# Minibinder substitutions against an AraC effector-binding domain

The target is an AraC effector-binding domain-containing protein from Macrococcus.

Target sequence: MTYKVVSLGAFYLSGLKREFTTETMGEIKPLWDDLEQNGTLADLQTLNDVDTLKGHIGACIKTEPSEHLSYLISVATIEPHEKYETAYIPASEWVVFDAIGPIPTAIQETFEYIYGTWFKDAPFRPLQTTDLEFYPLDMYFETENPKVEIWIPVERK

Starting binder sequence: MTEEEERLFRRLLRAIRHGDPAFAENALRELEEEYGEDPEALPEPLREMREAALELVERAEREQ

Backbone model:
Amino acid sequence: MTYKVVSLGAFYLSGLKREFTTETMGEIKPLWDDLEQNGTLADLQTLNDVDTLKGHIGACIKTEPSEHLSYLISVATIEPHEKYETAYIPASEWVVFDAIGPIPTAIQETFEYIYGTWFKDAPFRPLQTTDLEFYPLDMYFETENPKVEIWIPVERK
Amino acid sequence: MTEEEERLFRRLLRAIRHGDPAFAENALRELEEEYGEDPEALPEPLREMREAALELVERAEREQ
């Protein structure tokens, strides 16, 4: 599996943050569907002003207590916005992998490869901020083989 | 946490995030190979993710 390296300055993820447990993780997919149907994803898109990340972003954020996973459905913005919750993303390098195929299976398999195999011999280590599940706006034009990008913030070893 | 601990933390997080008991089992197996059976020796974030992954696997086994 090939990857590319991208450097980005700092930015924000602006969107909706929801808490999940291991028992409620199946509800993330319906949440995306609800936000599409009620117009929230379209509204978020109007705020999306980071050109390298034009599209929607799902991100897992560590929380306390550890039984809760915080998930942010968002867009990348240069500044925080009052209407939405925000997470600050520091400037860093990123390694980017394509997850091509049926969702969520393609995403699951790509992450398993990255953390189960690729990082063992990679010249990078992952930073503690957050990985991005990046859904490019143009993925809606590809109906048979959609492409999501997995962005991992890294530093060189 | 060390580089290997961070990688394993991320592997567990992703298996839990996506609800994948097979990938959770794979991550748990590697964790045990690297750090043995002493959960108190693990950094707290990694110990907590181990416990969540074990619950995911146990739930999947009950539903079979």

All structures and effects on binding described here are computational predictions, not measurements.

## The two ends of binder helix 1

The first design carries p.Arg17Ala, and its predicted affinity is far higher than that of the starting binder. Arg17, in helix 1, lies against the target's Ile28, Cys60 and Tyr71, hydrogen bonding to Tyr71 and forming a salt bridge with Glu133. Alanine only grazes this region, so the contacts do not explain the gain. This design becomes the baseline, the best sequence so far, from which the next is made and judged.

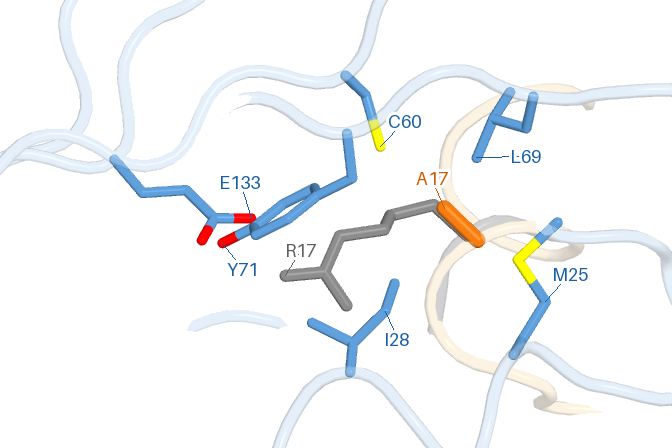
The p.Arg17Ala site near target Ile28, Cys60, Tyr71 and Glu133, with the old side chain gray, the new one orange and target residues blue. The close-ups each come from a single predicted structure, whose polar contacts are dashed; some don't hold up in repeat predictions, and the text doesn't count them.

With p.Glu3Phe, predicted affinity is essentially unchanged. Early in helix 1, the binder trades a salt bridge with target Lys157 for wider contact with Phe119, Arg125, Pro126 and Lys157. Added packing may offset the lost charge pair, and the baseline stays.

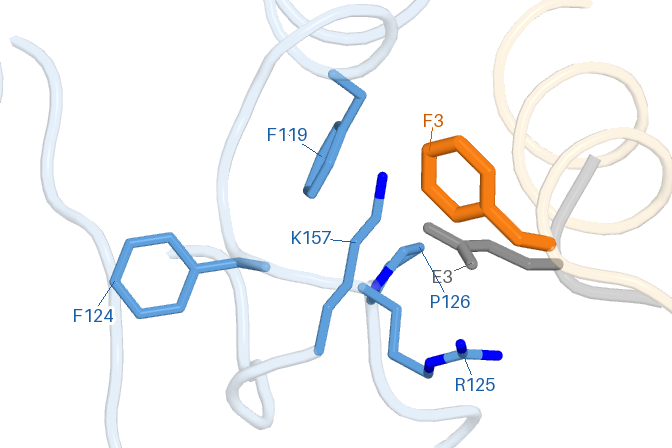
The p.Glu3Phe substitution beside target Phe119, Arg125, Pro126 and Lys157.

## Helix 1 and the flanking helices

Combining p.Glu6Met, p.Asn26Tyr and p.Arg59Phe gives a large predicted loss, with no reliable binding mode. Binder Glu6 and Asn26 (helix 2) have only marginal contacts in the baseline, whereas Arg59 (helix 3) hydrogen bonds to the backbone of target Thr22. Phenylalanine cannot make that bond, although its share of the loss is unknown.

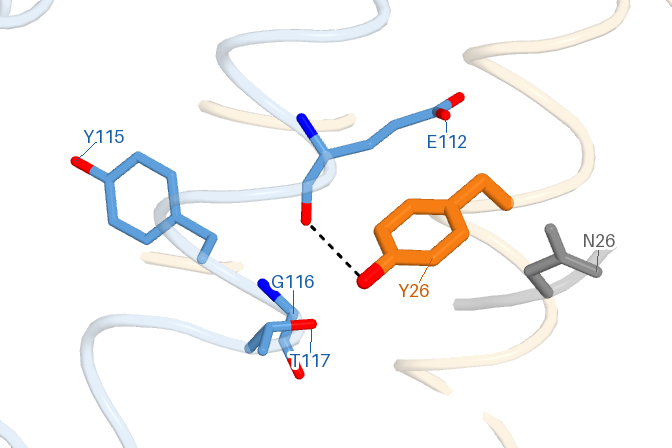
The p.Asn26Tyr substitution near target Glu112, Tyr115 and Gly116.

A design bearing p.Arg7Leu alone scores below the baseline. Arg7, in helix 1, rests against target Tyr115, Phe119 and Lys120 and donates a hydrogen bond to the Tyr115 backbone. Leucine keeps both aromatic neighbors, reaches Pro126 and removes a positive charge near Lys120, but it forfeits the hydrogen bond. That bond may matter more than the repulsion, although neighboring contacts also shift.

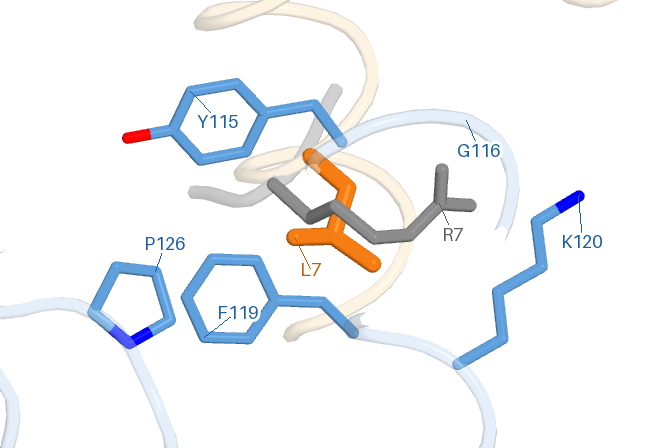
The p.Arg7Leu substitution among target Tyr115, Phe119, Lys120 and Pro126.

Together, p.Glu6Thr, p.Arg7Glu and p.Arg10Leu are computed to be strongly unfavorable, and the binder's placement becomes uncertain. The baseline's Arg7 and Arg10 both lie against target Tyr115 and hydrogen bond to the target backbone, at Tyr115 and Leu127 respectively. Neither replacement side chain can donate such a bond, which plausibly contributes.

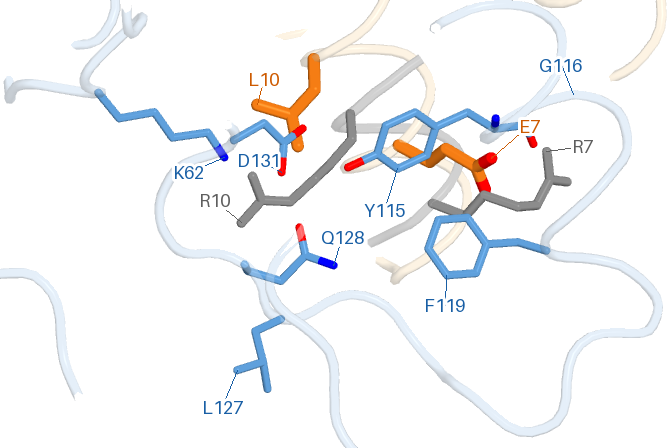
The p.Arg10Leu and p.Arg7Glu substitutions near target Tyr115, Phe119 and Leu127.

The next design, with p.Glu3Gln, p.Glu55Gln and p.Arg59Phe, underperforms badly in silico and has no dependable docked structure. It neutralizes binder Glu3, the partner of target Lys157, and Glu55, which sits in helix 3 near the like charge of target Glu23. Any relief of that repulsion is insufficient in a design that again lacks the Arg59 bond to target Thr22.

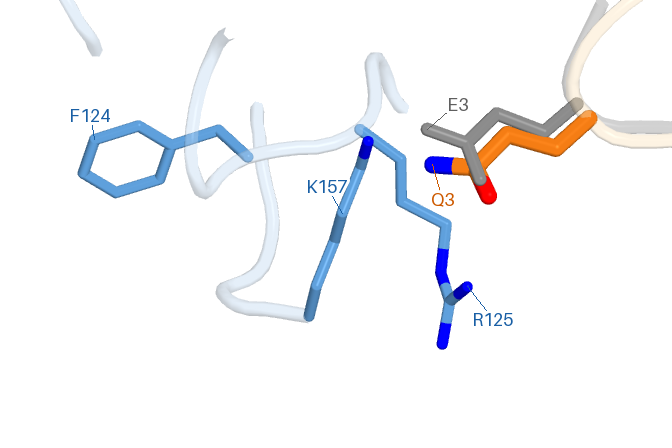
The p.Glu3Gln substitution near target Arg125 and Lys157, with the variant laid onto the earlier design's pose.

For p.Glu3Leu, p.Glu6Asp and p.Asn26Arg, predicted affinity is much lower, and no clear binding arrangement emerges. Leucine cannot pair with target Lys157, but phenylalanine was tolerated at the same position. Binder Glu6 only skims target Pro126 to Gln128, and Asn26 only skims Glu112, so the baseline contacts leave the size of this loss unexplained.

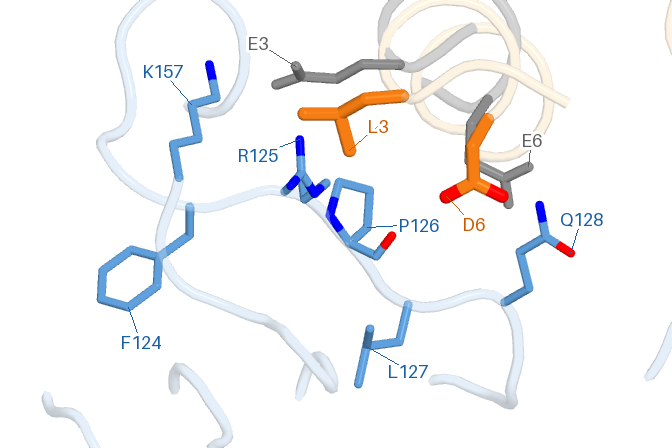
The p.Glu3Leu and p.Glu6Asp substitutions near target Arg125, Gln128 and Lys157, with the variant superimposed on the earlier design's pose.

A design with p.Arg11Ile, p.Arg14Asn and p.Arg mid-helix neighbor p.His18Phe scores far below the baseline and cannot be placed with confidence. The substitutions remove the salt bridges from binder Arg11 to target Glu112 and from Arg14 to Asp131 and Glu133. They also alter His18, which meets target Ile107, Gln108 and Phe111. With successive turns of helix 1 changed together, no single cause can be identified.

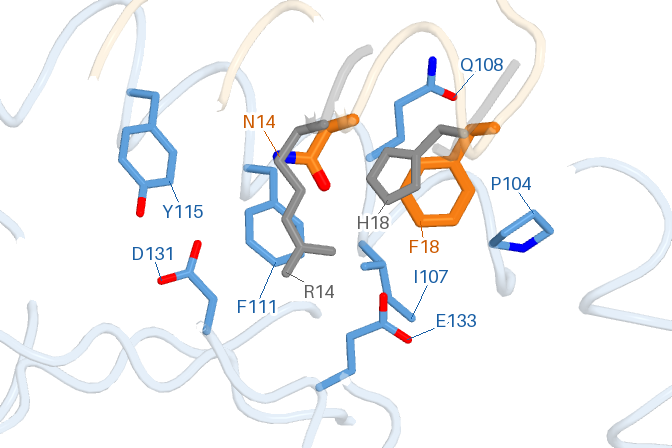
The p.His18Phe and p.Arg14Asn substitutions near target Ile107, Gln108, Phe111, Asp131 and Glu133.

A large predicted loss follows p.Glu6Asp, p.Arg14Asn and p.Phe23Arg, again without a trustworthy complex. Asparagine may be too small to cover target Phe111 and Tyr115 as Arg14 does. In helix 2, a flexible charged side chain replaces the ring that lies against target Gln108, Glu109 and Glu112. Either change, or the shortening at position 6, could contribute.

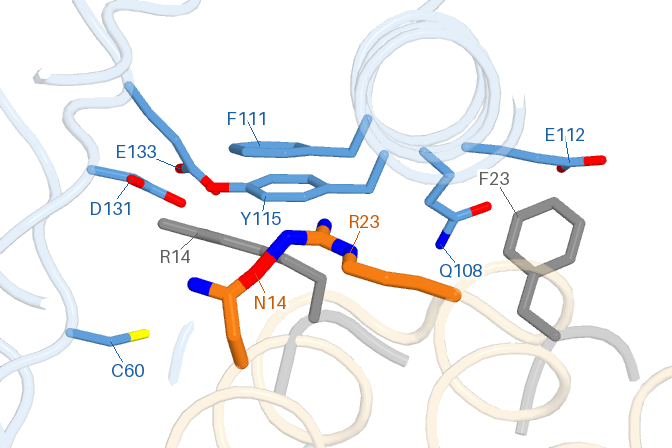
The p.Arg14Asn and p.Phe23Arg substitutions near target Gln108, Phe111, Glu112 and Asp131.

## Contacts with the target's loops and strands

On its own, p.Arg10Met is computed to be unfavorable. Methionine preserves the contact with target Tyr115 but loses the hydrogen bond to the backbone of Leu127, in a target loop. Position 10 therefore seems to need a polar tip as well as a long side chain.

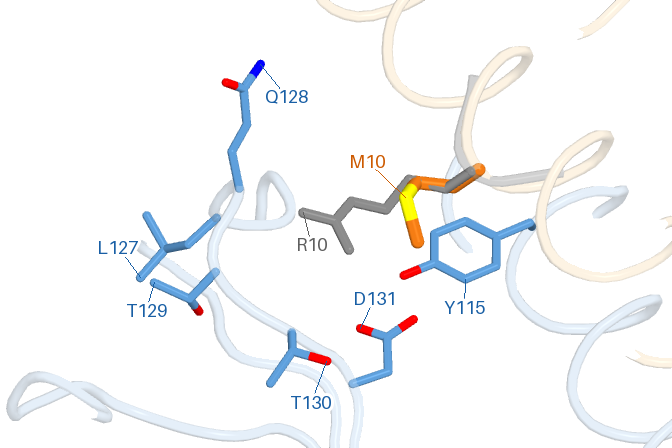
The p.Arg10Met substitution beside target Tyr115, Leu127 and Gln128.

Predicted affinity is far lower with p.Arg59His, which leaves the binding mode unresolved. Arg59 reaches from helix 3 to the target loop containing Thr22 and Glu23, and histidine is shorter and usually neutral. Reach and perhaps charge appear important here, consistent with both earlier designs carrying phenylalanine at this position.

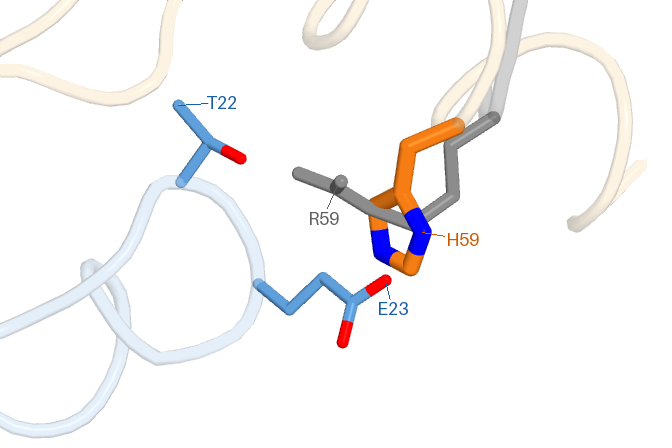
The p.Arg59His substitution beside target Thr22 and Glu23.

The design carrying p.Arg14His outperforms the baseline in silico and replaces it. Histidine gives up the salt bridges to target Asp131 and Glu133, but it hydrogen bonds to Asp131 and stays against Phe111 and Tyr115. Binder Leu13 and Ala17 now contact target Cys60, and His18 gains a hydrogen bond to Glu133. A compact polar ring may let the helix seat more closely.

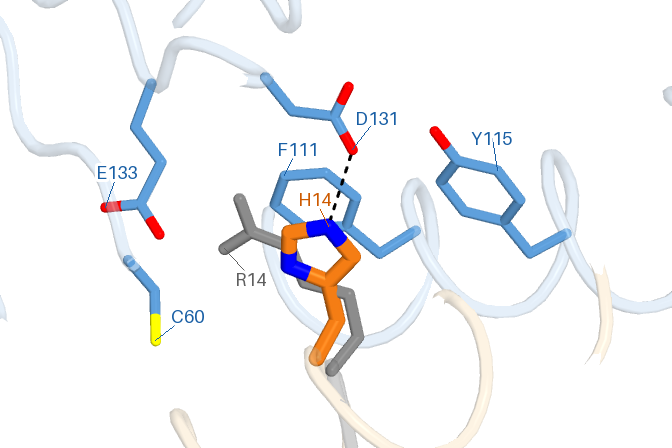
The p.Arg14His substitution among target Phe111, Tyr115, Asp131 and Glu133.

Introducing p.Glu3Asp, p.Ala17Arg and p.Leu56Ile yields a predicted gain, and all three are carried forward. Asp3 keeps a salt bridge to target Arg125, and Ile56, in helix 3, meets target Thr22. The restored Arg17 recovers its contacts with target Ile28, Tyr71 and Glu133, while binder His18 loses a backbone hydrogen bond to Gln108. Arginine may fit better at position 17 now that Arg14 no longer competes for Glu133, but its effect is not isolated.

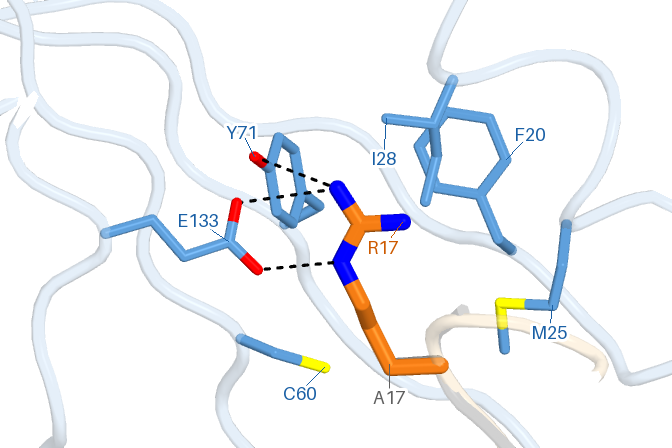
The p.Ala17Arg substitution near target Ile28, Cys60, Tyr71 and Glu133.

With p.His14Ala, the design scores far below the new baseline and has no well-defined bound position. A methyl group can neither bond to target Asp131 nor cover Phe111 and Tyr115 as the ring does. The advantage of histidine over arginine thus seems to involve more than smaller size.

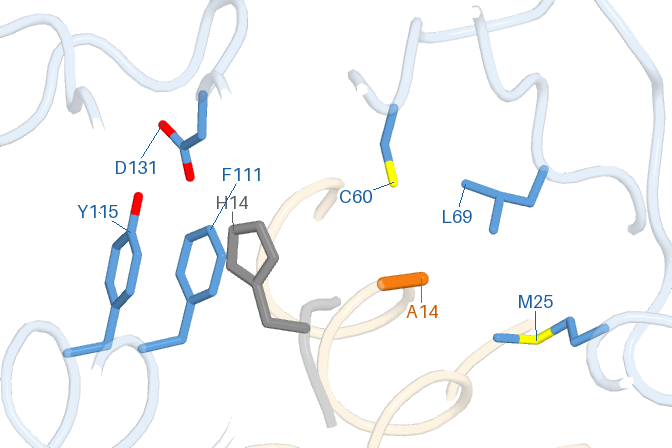
The p.His14Ala substitution near target Phe111, Tyr115 and Asp131.

## The surface around target Tyr115

The combination of p.Asp3Glu, p.Arg10Met and p.Leu13Ser is computed to be highly unfavorable. Glu3 pairs with target Arg125 and Lys157, but Met10 loses the hydrogen bonds to the Leu127 and Gln128 backbone. Ser13 makes no stable contact where leucine met target Leu69, and binder contacts with target Lys62 and Thr22 also lapse. The loss exceeds that of p.Arg10Met in an earlier background, suggesting that the hydrophobic contact at position 13 matters too.

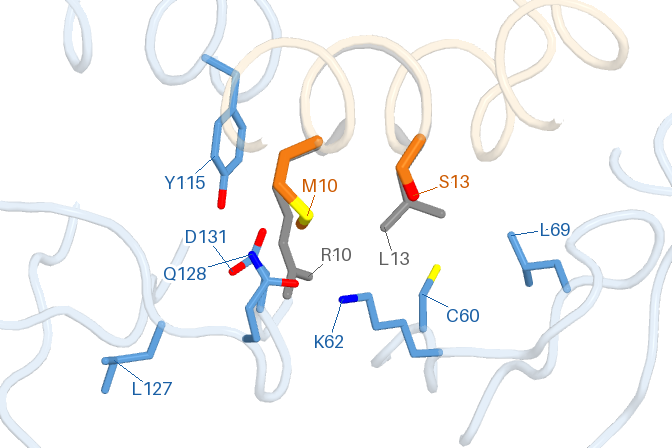
The p.Arg10Met and p.Leu13Ser substitutions near target Leu69, Tyr115, Leu127 and Gln128.

A design with p.Arg7Met, p.Arg10Tyr and p.Phe23Tyr underperforms by a wide margin in silico. Met7 and Tyr10 both touch target Tyr115 and Pro126, yet neither retains arginine's hydrogen bonding to the backbone. Tyr23 keeps the contacts of phenylalanine, while binder Asp3 and Leu13 lose theirs with target Arg125 and Leu69. Packing alone again appears insufficient at positions 7 and 10.

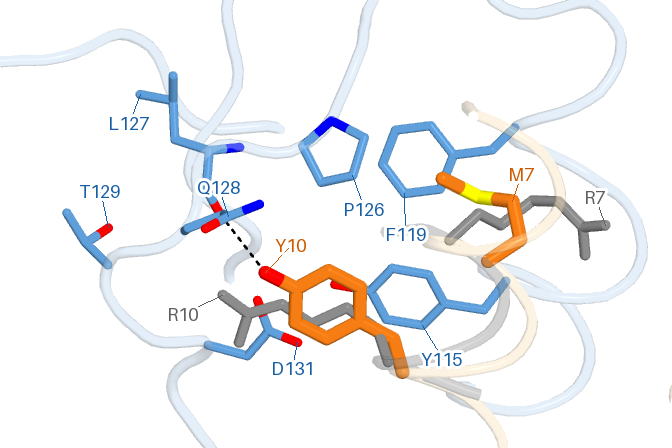
The p.Arg10Tyr and p.Arg7Met substitutions near target Tyr115, Phe119 and Pro126.

Predicted affinity is much lower for p.Arg10Glu, p.Phe23Tyr and p.Arg59Tyr, and no credible docking is obtained. The binder loses the arginines that bond to the target loops at Leu127 and Thr22, each already sensitive to substitution on its own. Glutamate at position 10 may also be repelled by target Asp131.

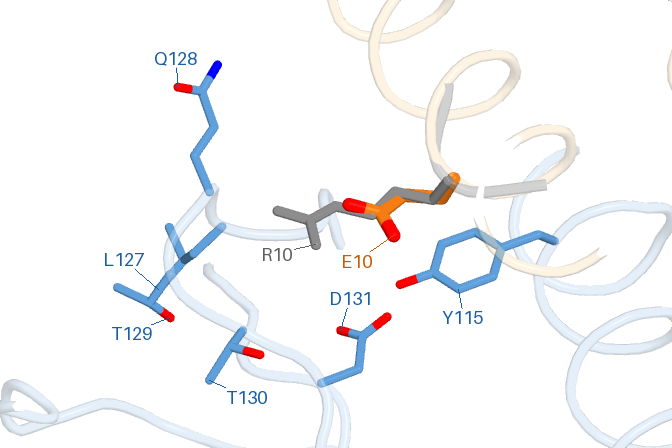
The p.Arg10Glu substitution near target Tyr115, Leu127 and Asp131, with the variant overlaid on the earlier design's pose.

The single substitution p.Arg11Lys brings a large predicted loss. Like arginine, lysine forms a salt bridge with target Glu112 and lies against Tyr115 and Gly116. The contacts offer no explanation, and preserving charge evidently does not guarantee the same computed result.

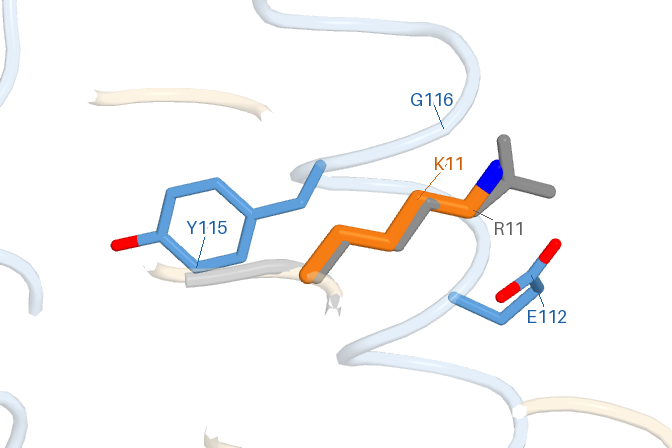
The p.Arg11Lys substitution beside target Glu112, Tyr115 and Gly116.

With p.Arg11Leu, p.Asp20Ala and p.Glu30Asp, the design scores above the baseline, and these substitutions are kept. Leu11 gives up the salt bridge to target Glu112 but still covers Tyr115 and Gly116, a surface that may suit a nonpolar side chain. Ala20, in a binder loop, remains peripheral to target Gln108, and Asp30, in helix 2, preserves the salt bridge with Lys120. Binder Phe23 exchanges contact with target Glu109 for Phe111, and Glu48 loses its pairing with target Lys62. No one substitution can be credited.

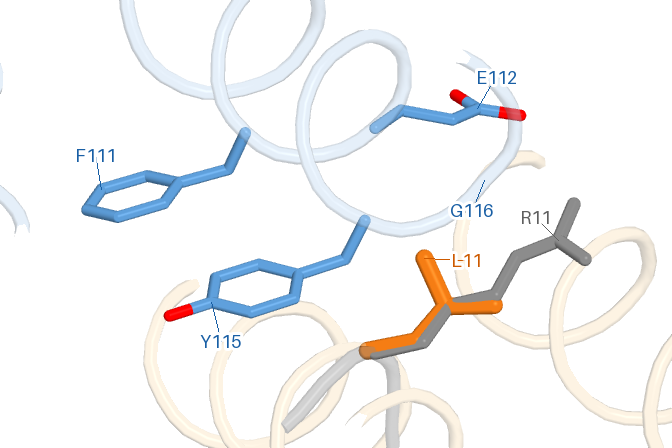
The p.Arg11Leu substitution near target Phe111, Glu112, Tyr115 and Gly116.

## What the target asks of a binder

This last design is the best overall, with a confidently modelled interface and a predicted affinity far higher than that of the starting binder. It carries p.Glu3Asp, p.Arg11Leu, p.Arg14His, p.Asp20Ala, p.Glu30Asp and p.Leu56Ile, with position 17 back at arginine.

Final binder sequence: MTDEEERLFRLLLHAIRHGAPAFAENALRDLEEEYGEDPEALPEPLREMREAALEIVERAEREQ

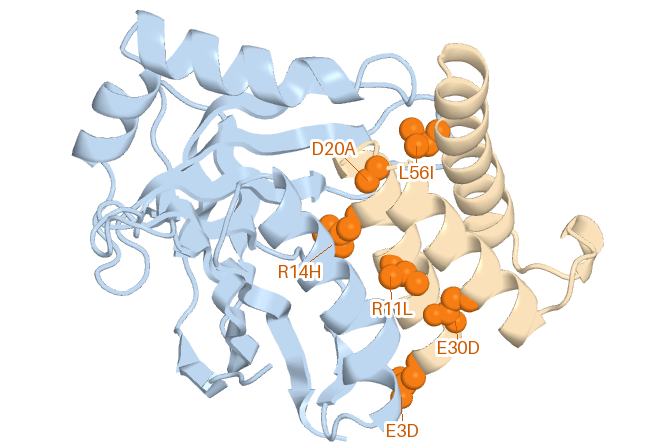
The final complex, with the target pale blue, the binder pale orange and side chains that differ from the start shown as orange spheres.

The predictions favor an interface carried by binder helix 1 and supported from helix 3. The clearest preferences are for arginine at positions 7, 10 and 59, where it reaches the target backbone at Tyr115, Leu127 and Thr22, and for histidine at position 14, against target Phe111, Tyr115 and Asp131. Evidence from combined substitutions also supports leucine at positions 11 and 13, facing target Tyr115 and Leu69 respectively.

Binder His18 and Phe23 cover the target helix around Gln108, and acidic residues at positions 3 and 30 pair with target Arg125 and Lys120, although these contacts are not shown to be essential and position 3 tolerates phenylalanine. Position 17 appears to depend on context: alanine is strongly favored alongside Arg14, whereas the best design pairs Arg17 with His14.

The predictions disfavor exchanging the backbone-binding arginines for nonpolar or aromatic residues, trimming position 14 to alanine, and placing lysine at position 11. Across these designs, salt bridges are often dispensable, while giving up an arginine's hydrogen bond to the target backbone consistently accompanies a predicted loss.